Engineer: A phenylalanine sits among the greasy strand residues of this site, with an arginine on the adjoining loop. The target is a DUF5348 domain-containing protein from Paenibacillus.

Target: MLTMGNSMSYDAGLDRWIVDLGDGSDYPLHCGDSISIFITNTFIRFRIEYDREWHICIGNVKFNLRKQARYTVRM

Starting minibinder: NEEEAFEEFTEEDIERLKRTIQRLLKLVRRYAKQAGGDEEEIEYFENDVEQFKEALKKLKGLDKTQIVELALLMKLNIQFEIDFLEEKLKELQ

A model of the two together, with the target as the first chain:
Amino acid sequence: MLTMGNSMSYDAGLDRWIVDLGDGSDYPLHCGDSISIFITNTFIRFRIEYDREWHICIGNVKFNLRKQARYTVRM
Amino acid sequence: NEEEAFEEFTEEDIERLKRTIQRLLKLVRRYAKQAGGDEEEIEYFENDVEQFKEALKKLKGLDKTQIVELALLMKLNIQFEIDFLEEKLKELQ
């Protein structure tokens, strides 16, 4: 399955979600960033925030990402 | 384009999601029982199941697009956990 995104994983030492940019550099997410996550067959854009822990905001719902998972994302 | 699979989220879809959450919970319980696994790991999975249940209750307060977005993200996360647990349980047999 071909995707055109970047790998994103959680760094527990930094307490940050890290996007691997593919050129040897990383982008640590910041509170309030938007990121598109590949789900099934499409990228869906979400806003991510930090309040004691990282969560995705969808309307008034806060939803955590899986810290052990590796997501395919697009900035 | 498979983006058109972004259809209306129905009551049947809600029930299917409930059943998927229950399947995950059964796997977590089996993993805890068989693996004698790390208590912190089991608690993590149990807390996630509770998060999924709570998110499901909150779907009614969202607009149609947000409902689909949350449901898809839930399904992705649940599937990650199911795949992990099924692989681990298979290795324990």

How do they meet?

Analyst: Binder helices 3 and 4 lie against the target's Phe63 and its neighbours, with acidic side chains reaching target Arg66. All structures and outcomes here come from prediction, and real binding may differ. Swaps are always in the binder, and the residues they touch are the target's.

Engineer: Loop residue Leu62 rests on Ile58 and Val61, and Leu76 in helix 4 on Ile39 and Tyr71. How is binding affected by Leu62Tyr with Leu76Val?

Analyst: Very negatively, in the prediction. No reliable pose emerges, so contacts can't explain it or separate the swaps.

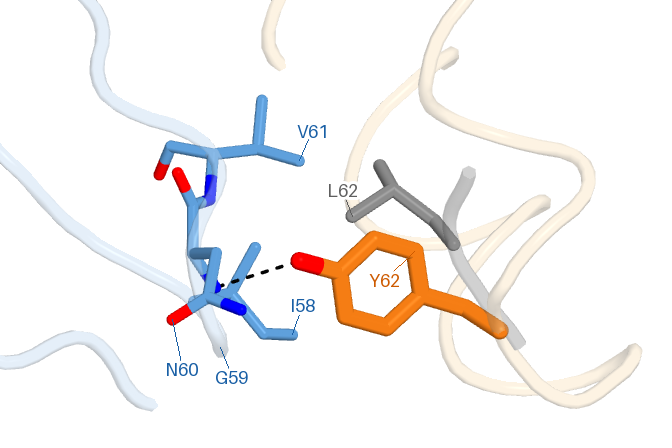
Leu62Tyr near Ile58 and Val61, with the old side chain gray, the new one orange and target residues blue. Each close-up shows one of several predicted models, with close polar atoms joined by dashes; the text goes by what most predictions agree on, which may be fewer bonds.

Engineer: In helix 4, Glu69 touches Ile44, Phe80 covers Ala69 and Tyr71, and Glu81 salt-bridges Arg66. Would Glu69Lys, Phe80Gln and Glu81Gln make a poorer binder?

Analyst: No, it's predicted to be about as good. Lys69 adds a hydrogen bond to Arg45's backbone, Gln80 only grazes the target, and Gln81 hydrogen-bonds Arg66. Gains and losses may cancel.

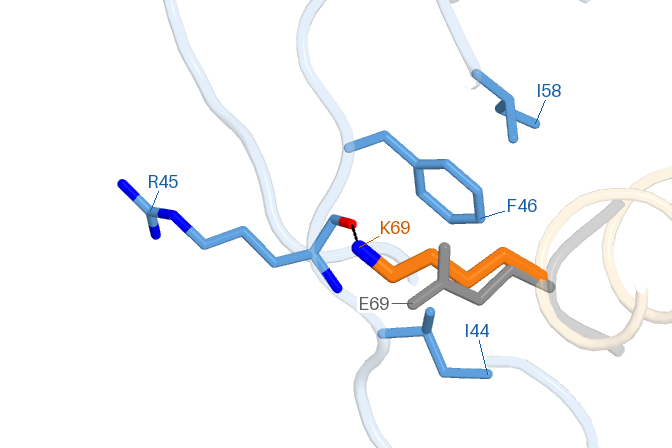
Glu69Lys beside target Ile44, Arg45 and Phe46.

Engineer: What is the expected effect of Glu69Lys with Phe84Glu? Glu69 touches Ile44, while Phe84, further along helix 4, has no steady partner.

Analyst: It's expected to enhance binding, and both swaps carry forward. Lys69 lies on Ile44 and Phe46 and bonds to Arg45's backbone, while Glu84 salt-bridges Arg66. Lysine's greasy stem and another complementary charge could both help.

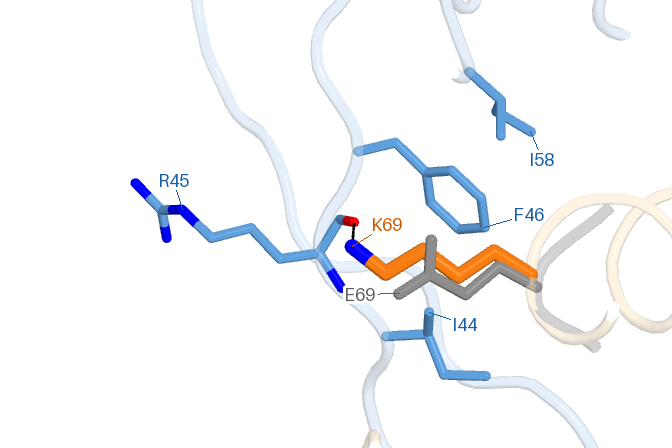
Glu69Lys with target Ile44, Arg45, Phe46 and Ile58.

Engineer: Phe52 in helix 3 touches Phe63, and Leu62 touches Ile58 and Val61. Leu73 in helix 4 nestles among Ile39, Phe46, Ile56, Phe63 and Leu65. What's the outcome of Phe52His, Leu62Trp and Leu73Ala?

Analyst: A large predicted reduction. Trp62 keeps both partners, but His52 hardly reaches Phe63, and Ala73 retains only Phe46 and Phe63. An underfilled hydrophobic core is one plausible cause.

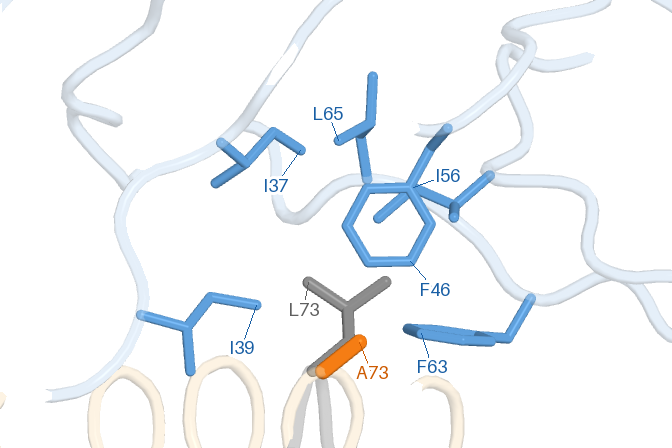
Leu73Ala among target Ile39, Phe46, Ile56 and Phe63.

Engineer: Ala55 in helix 3 sits against Phe63, and Leu62 against Ile58 and Val61. Is the design with Ala55Trp and Leu62Val worse than the running best?

Analyst: Yes, it's predicted to be worse. Trp55 still meets Phe63, but Val62 loses contact, and binder Gln51 lets go of Phe63 and Asn64. Tryptophan may crowd the interface, or valine may be too short.

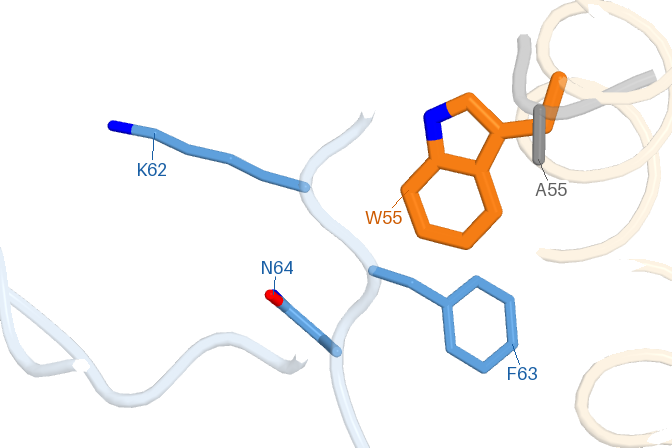
Ala55Trp beside target Phe63 and Asn64.

Engineer: Tyr44 in helix 3 now leans on Arg66 and Gln68. Lys69 holds Ile44, Arg45 and Phe46, and Leu76 covers Ile39 and Tyr71. What would you expect from Tyr44Phe, Lys69His and Leu76Asp?

Analyst: Expect much weaker binding. Phe44 disengages, His69 keeps only Ile44, and binder Asn77 loses its bond to Asn64's backbone. Asp76 salt-bridges Arg66, but placing a charge against greasy Ile39 is probably costly.

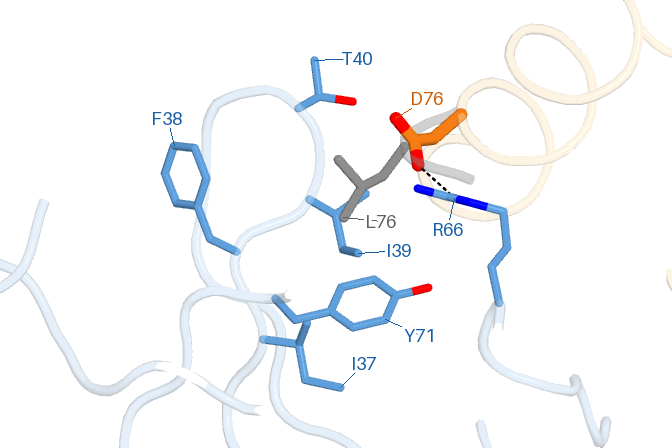
Leu76Asp near target Ile39, Arg66 and Tyr71.

Engineer: Phe6 in helix 1 touches Ile44, and Leu73 fills the hydrophobic cluster around Phe46 and Phe63. How do Phe6Glu and Leu73Gln affect binding?

Analyst: Very negatively, by the model, which finds no convincing pose. Both put polar groups where greasy ones packed, so either could be responsible.

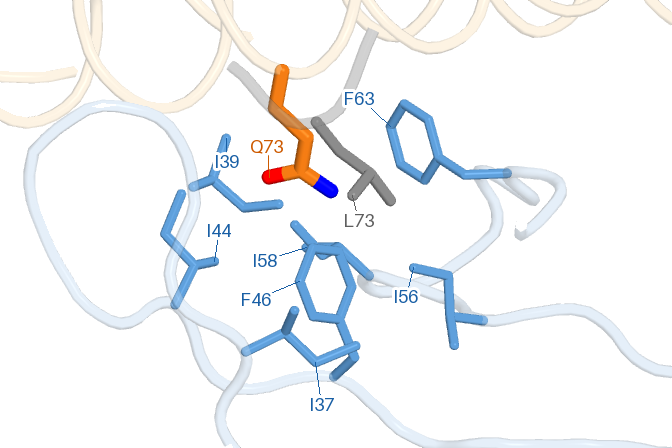
Leu73Gln with target Ile39, Phe46, Ile56 and Phe63.

Engineer: Glu2 in helix 1 has no lasting contact, and Leu72 in helix 4 touches Ile39 and Ile44. Suppose Glu2Ile and Leu72Met were present. Would binding be poorer?

Analyst: No, about the same in the prediction. Ile2 stays free, and Met72 keeps both partners, as suits a flexible hydrophobic substitute.

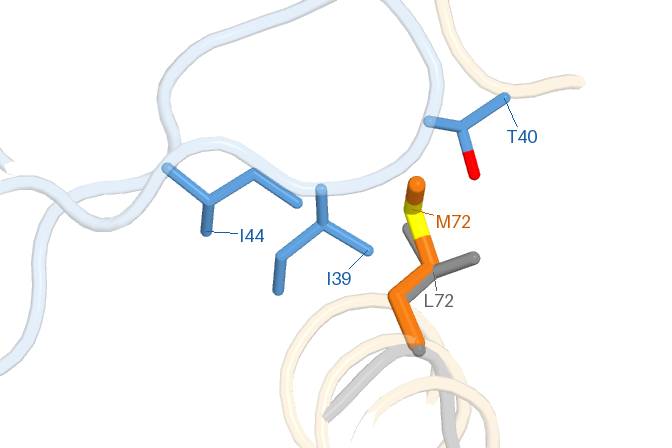
Leu72Met beside target Ile39 and Ile44.

Engineer: Briefly, what should Glu2Arg with Tyr44Phe do? Glu2 is unengaged, and Tyr44 leans on Arg66 and Gln68.

Analyst: They're expected to have no real effect. Neither new residue holds the target. Tyrosine's contacts look dispensable, which suggests the earlier design containing Tyr44Phe suffered from Lys69His or Leu76Asp.

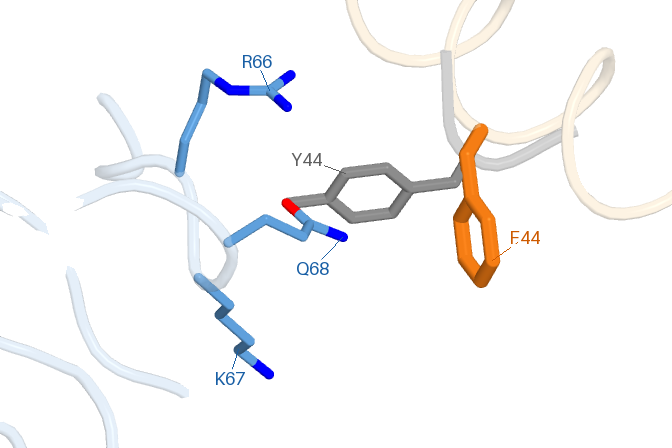
Tyr44Phe near target Arg66, Lys67 and Gln68.

Engineer: Leu73 sits in the cluster, Phe80 covers Ala69 and Tyr71, and Glu81 pairs with Arg66. What comes of Leu73Val, Phe80Leu and Glu81Asn?

Analyst: No meaningful shift is predicted. Val73 keeps the cluster except Leu65, Leu80 holds Tyr71, and Asn81 hydrogen-bonds Arg66. Each seems to preserve enough of the original chemistry.

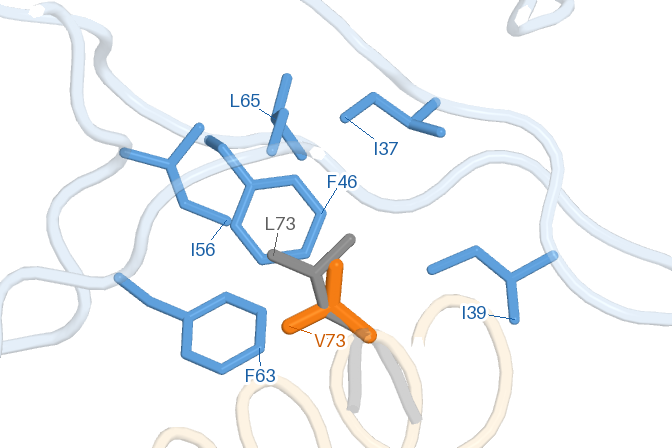
Leu73Val among target Ile39, Phe46, Ile56, Phe63 and Leu65.

Engineer: Gln66 in helix 4 touches Ile58, and Glu81 salt-bridges Arg66. Is a design with Gln66Leu and Glu81Asp worse than the running best?

Analyst: No, they're modelled as comparable. Leu66 touches Ile58, though binder Leu62 slips off it, and Asp81 keeps the bridge. The shorter acid apparently reaches well enough.

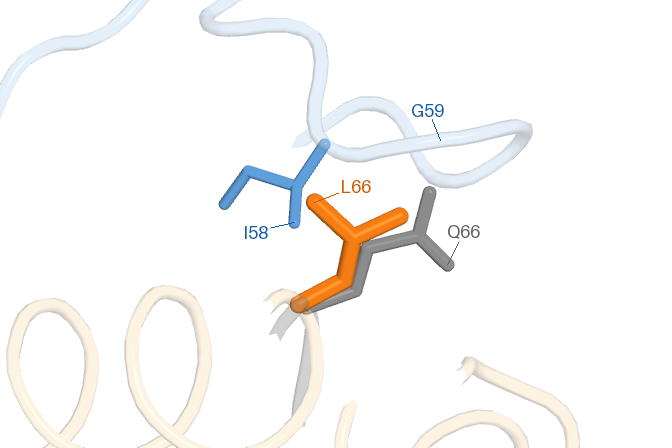
Gln66Leu beside target Ile58 and Gly59.

Engineer: In helix 4, Met74 touches Phe63 and Glu84 pairs with Arg66. What would you expect from Met74Leu and Glu84Asp?

Analyst: Expect roughly unchanged binding. Both contacts survive, probably because one residue stays hydrophobic and the other acidic.

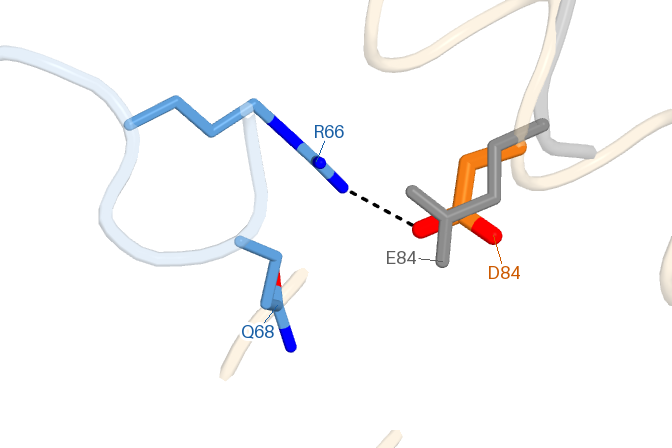
Glu84Asp near target Arg66 and Gln68.

Engineer: In helix 3, Glu43 has no steady partner and Tyr44 leans on Arg66 and Gln68. Gln51 touches Phe63 and Asn64, bonding to the latter's backbone. How is binding affected by Glu43Lys, Tyr44Ile and Gln51His?

Analyst: Positively, in the prediction, and all three carry forward. None of the new residues holds the target, while binder Lys69 gains Ile58 and binder Asn77 regains Arg66. Helix 4 may settle better, but the contacts don't really explain the gain.

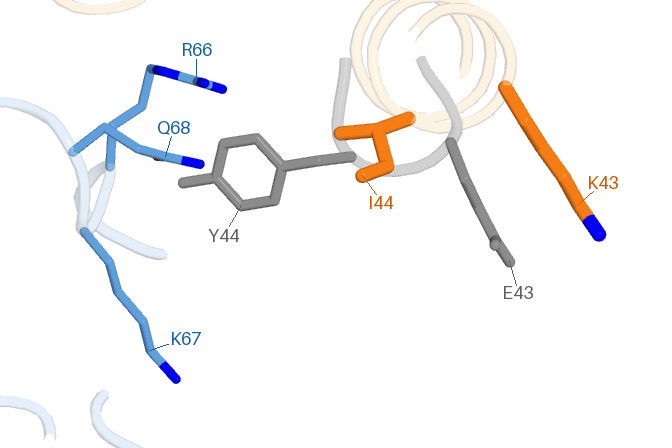
Tyr44Ile and Glu43Lys with target Arg66, Lys67 and Gln68.

Engineer: Leu62 now touches only Val61, and Glu81 still bridges to Arg66. Would Leu62Ile with Glu81Tyr make a poorer binder?

Analyst: Yes, a far poorer one by prediction. Ile62 loses contact, and Tyr81 lies against Arg66 without a salt bridge. Binder Asp48 loses its bridge too, and Phe52 and Ala55 leave Phe63, suggesting a shifted pose. Neutral residues at 81 were tolerated earlier, so lost charge alone seems an unlikely cause.

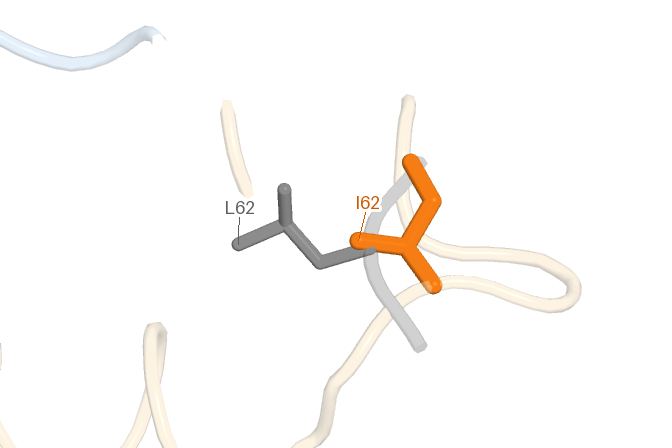
Leu62Ile, with the old binder laid onto the new pose and no target residue close enough to draw.

Engineer: Leu62 rests on Val61, and Leu73 on Phe46, Ile56, Phe63 and Leu65. What's the expected effect of Leu62Phe with Leu73Val?

Analyst: It's expected to diminish binding sharply. Phe62 keeps Val61, and Val73 trades Leu65 for Ile39, so the contacts explain little. Val73 was tolerated before, albeit in another background, which casts suspicion on Phe62.

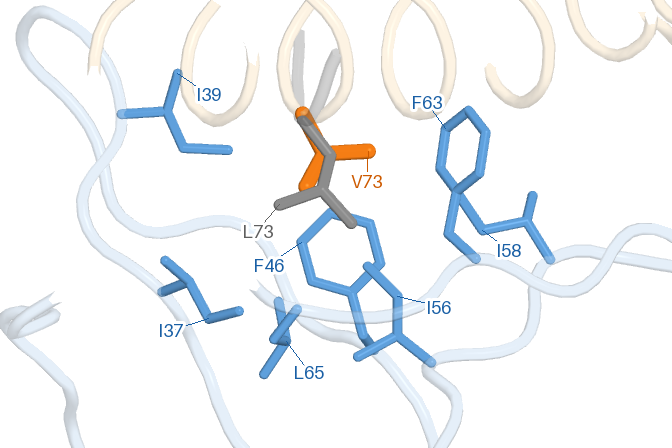
Leu73Val with target Ile39, Phe46, Ile56, Phe63 and Leu65.

Engineer: In helix 4, Asn77 touches Arg66 and hydrogen-bonds Tyr71 and Asn64's backbone. Phe80 covers Arg66, Ala69 and Tyr71, and Asp83 is unengaged. What's the outcome of Asn77Ile, Phe80Leu and Asp83Lys?

Analyst: A predicted reduction. Ile77 meets Phe63 and Leu65 but can't make those hydrogen bonds, Leu80 only brushes Ala69 and Tyr71, and Lys83 stays free. Since Leu80 was tolerated earlier, the lost bonds are the likelier cause.

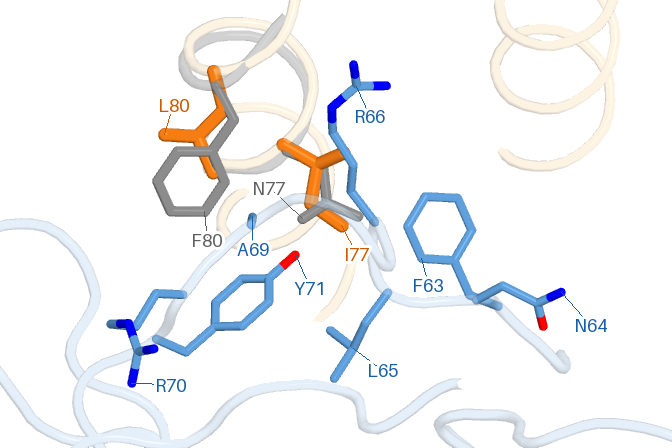
Asn77Ile and Phe80Leu near target Phe63, Asn64, Arg66 and Tyr71.

Engineer: Which design comes out best overall?

Analyst: The one carrying Glu43Lys, Tyr44Ile, Gln51His, Glu69Lys and Phe84Glu. It has a confidently modelled interface and is predicted to bind better than the start.

Final design: NEEEAFEEFTEEDIERLKRTIQRLLKLVRRYAKQAGGDEEEIKIFENDVEHFKEALKKLKGLDKTQIVKLALLMKLNIQFEIDELEEKLKELQ

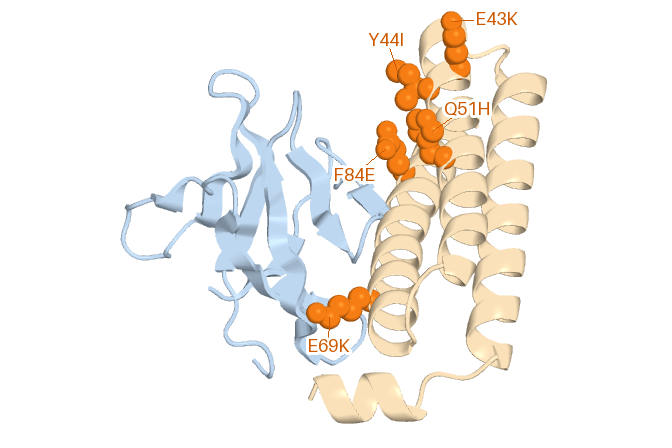
The whole final complex, target pale blue and binder pale orange, with side chains changed from the start as orange spheres.

Engineer: So what does this target want from a binder?

Analyst: The predictions favor hydrophobic cover over its strands. Binder Phe52, Ala55, Leu70, Leu73 and Met74 surround target Phe63, while Leu72 and Leu76 cover Ile39. Methionine at 72, valine at 73 and leucine at 74 can be tolerated. Keep leucine at 62, since every design replacing it fares worse, though always alongside other swaps.

Around that core, they favor Lys69 reaching target Arg45's backbone, Asn77 bonding to Asn64 and Tyr71, and acids at binder positions 48, 81 and 84 facing Arg66. Position 80 is more forgiving, and helix 3 can do without the contacts of Tyr44 and Gln51. The predictions discourage designs with a tiny or polar residue at 73, a charge at 76, a bulky ring at 55 or 81, or a side chain at 77 that can't hydrogen-bond.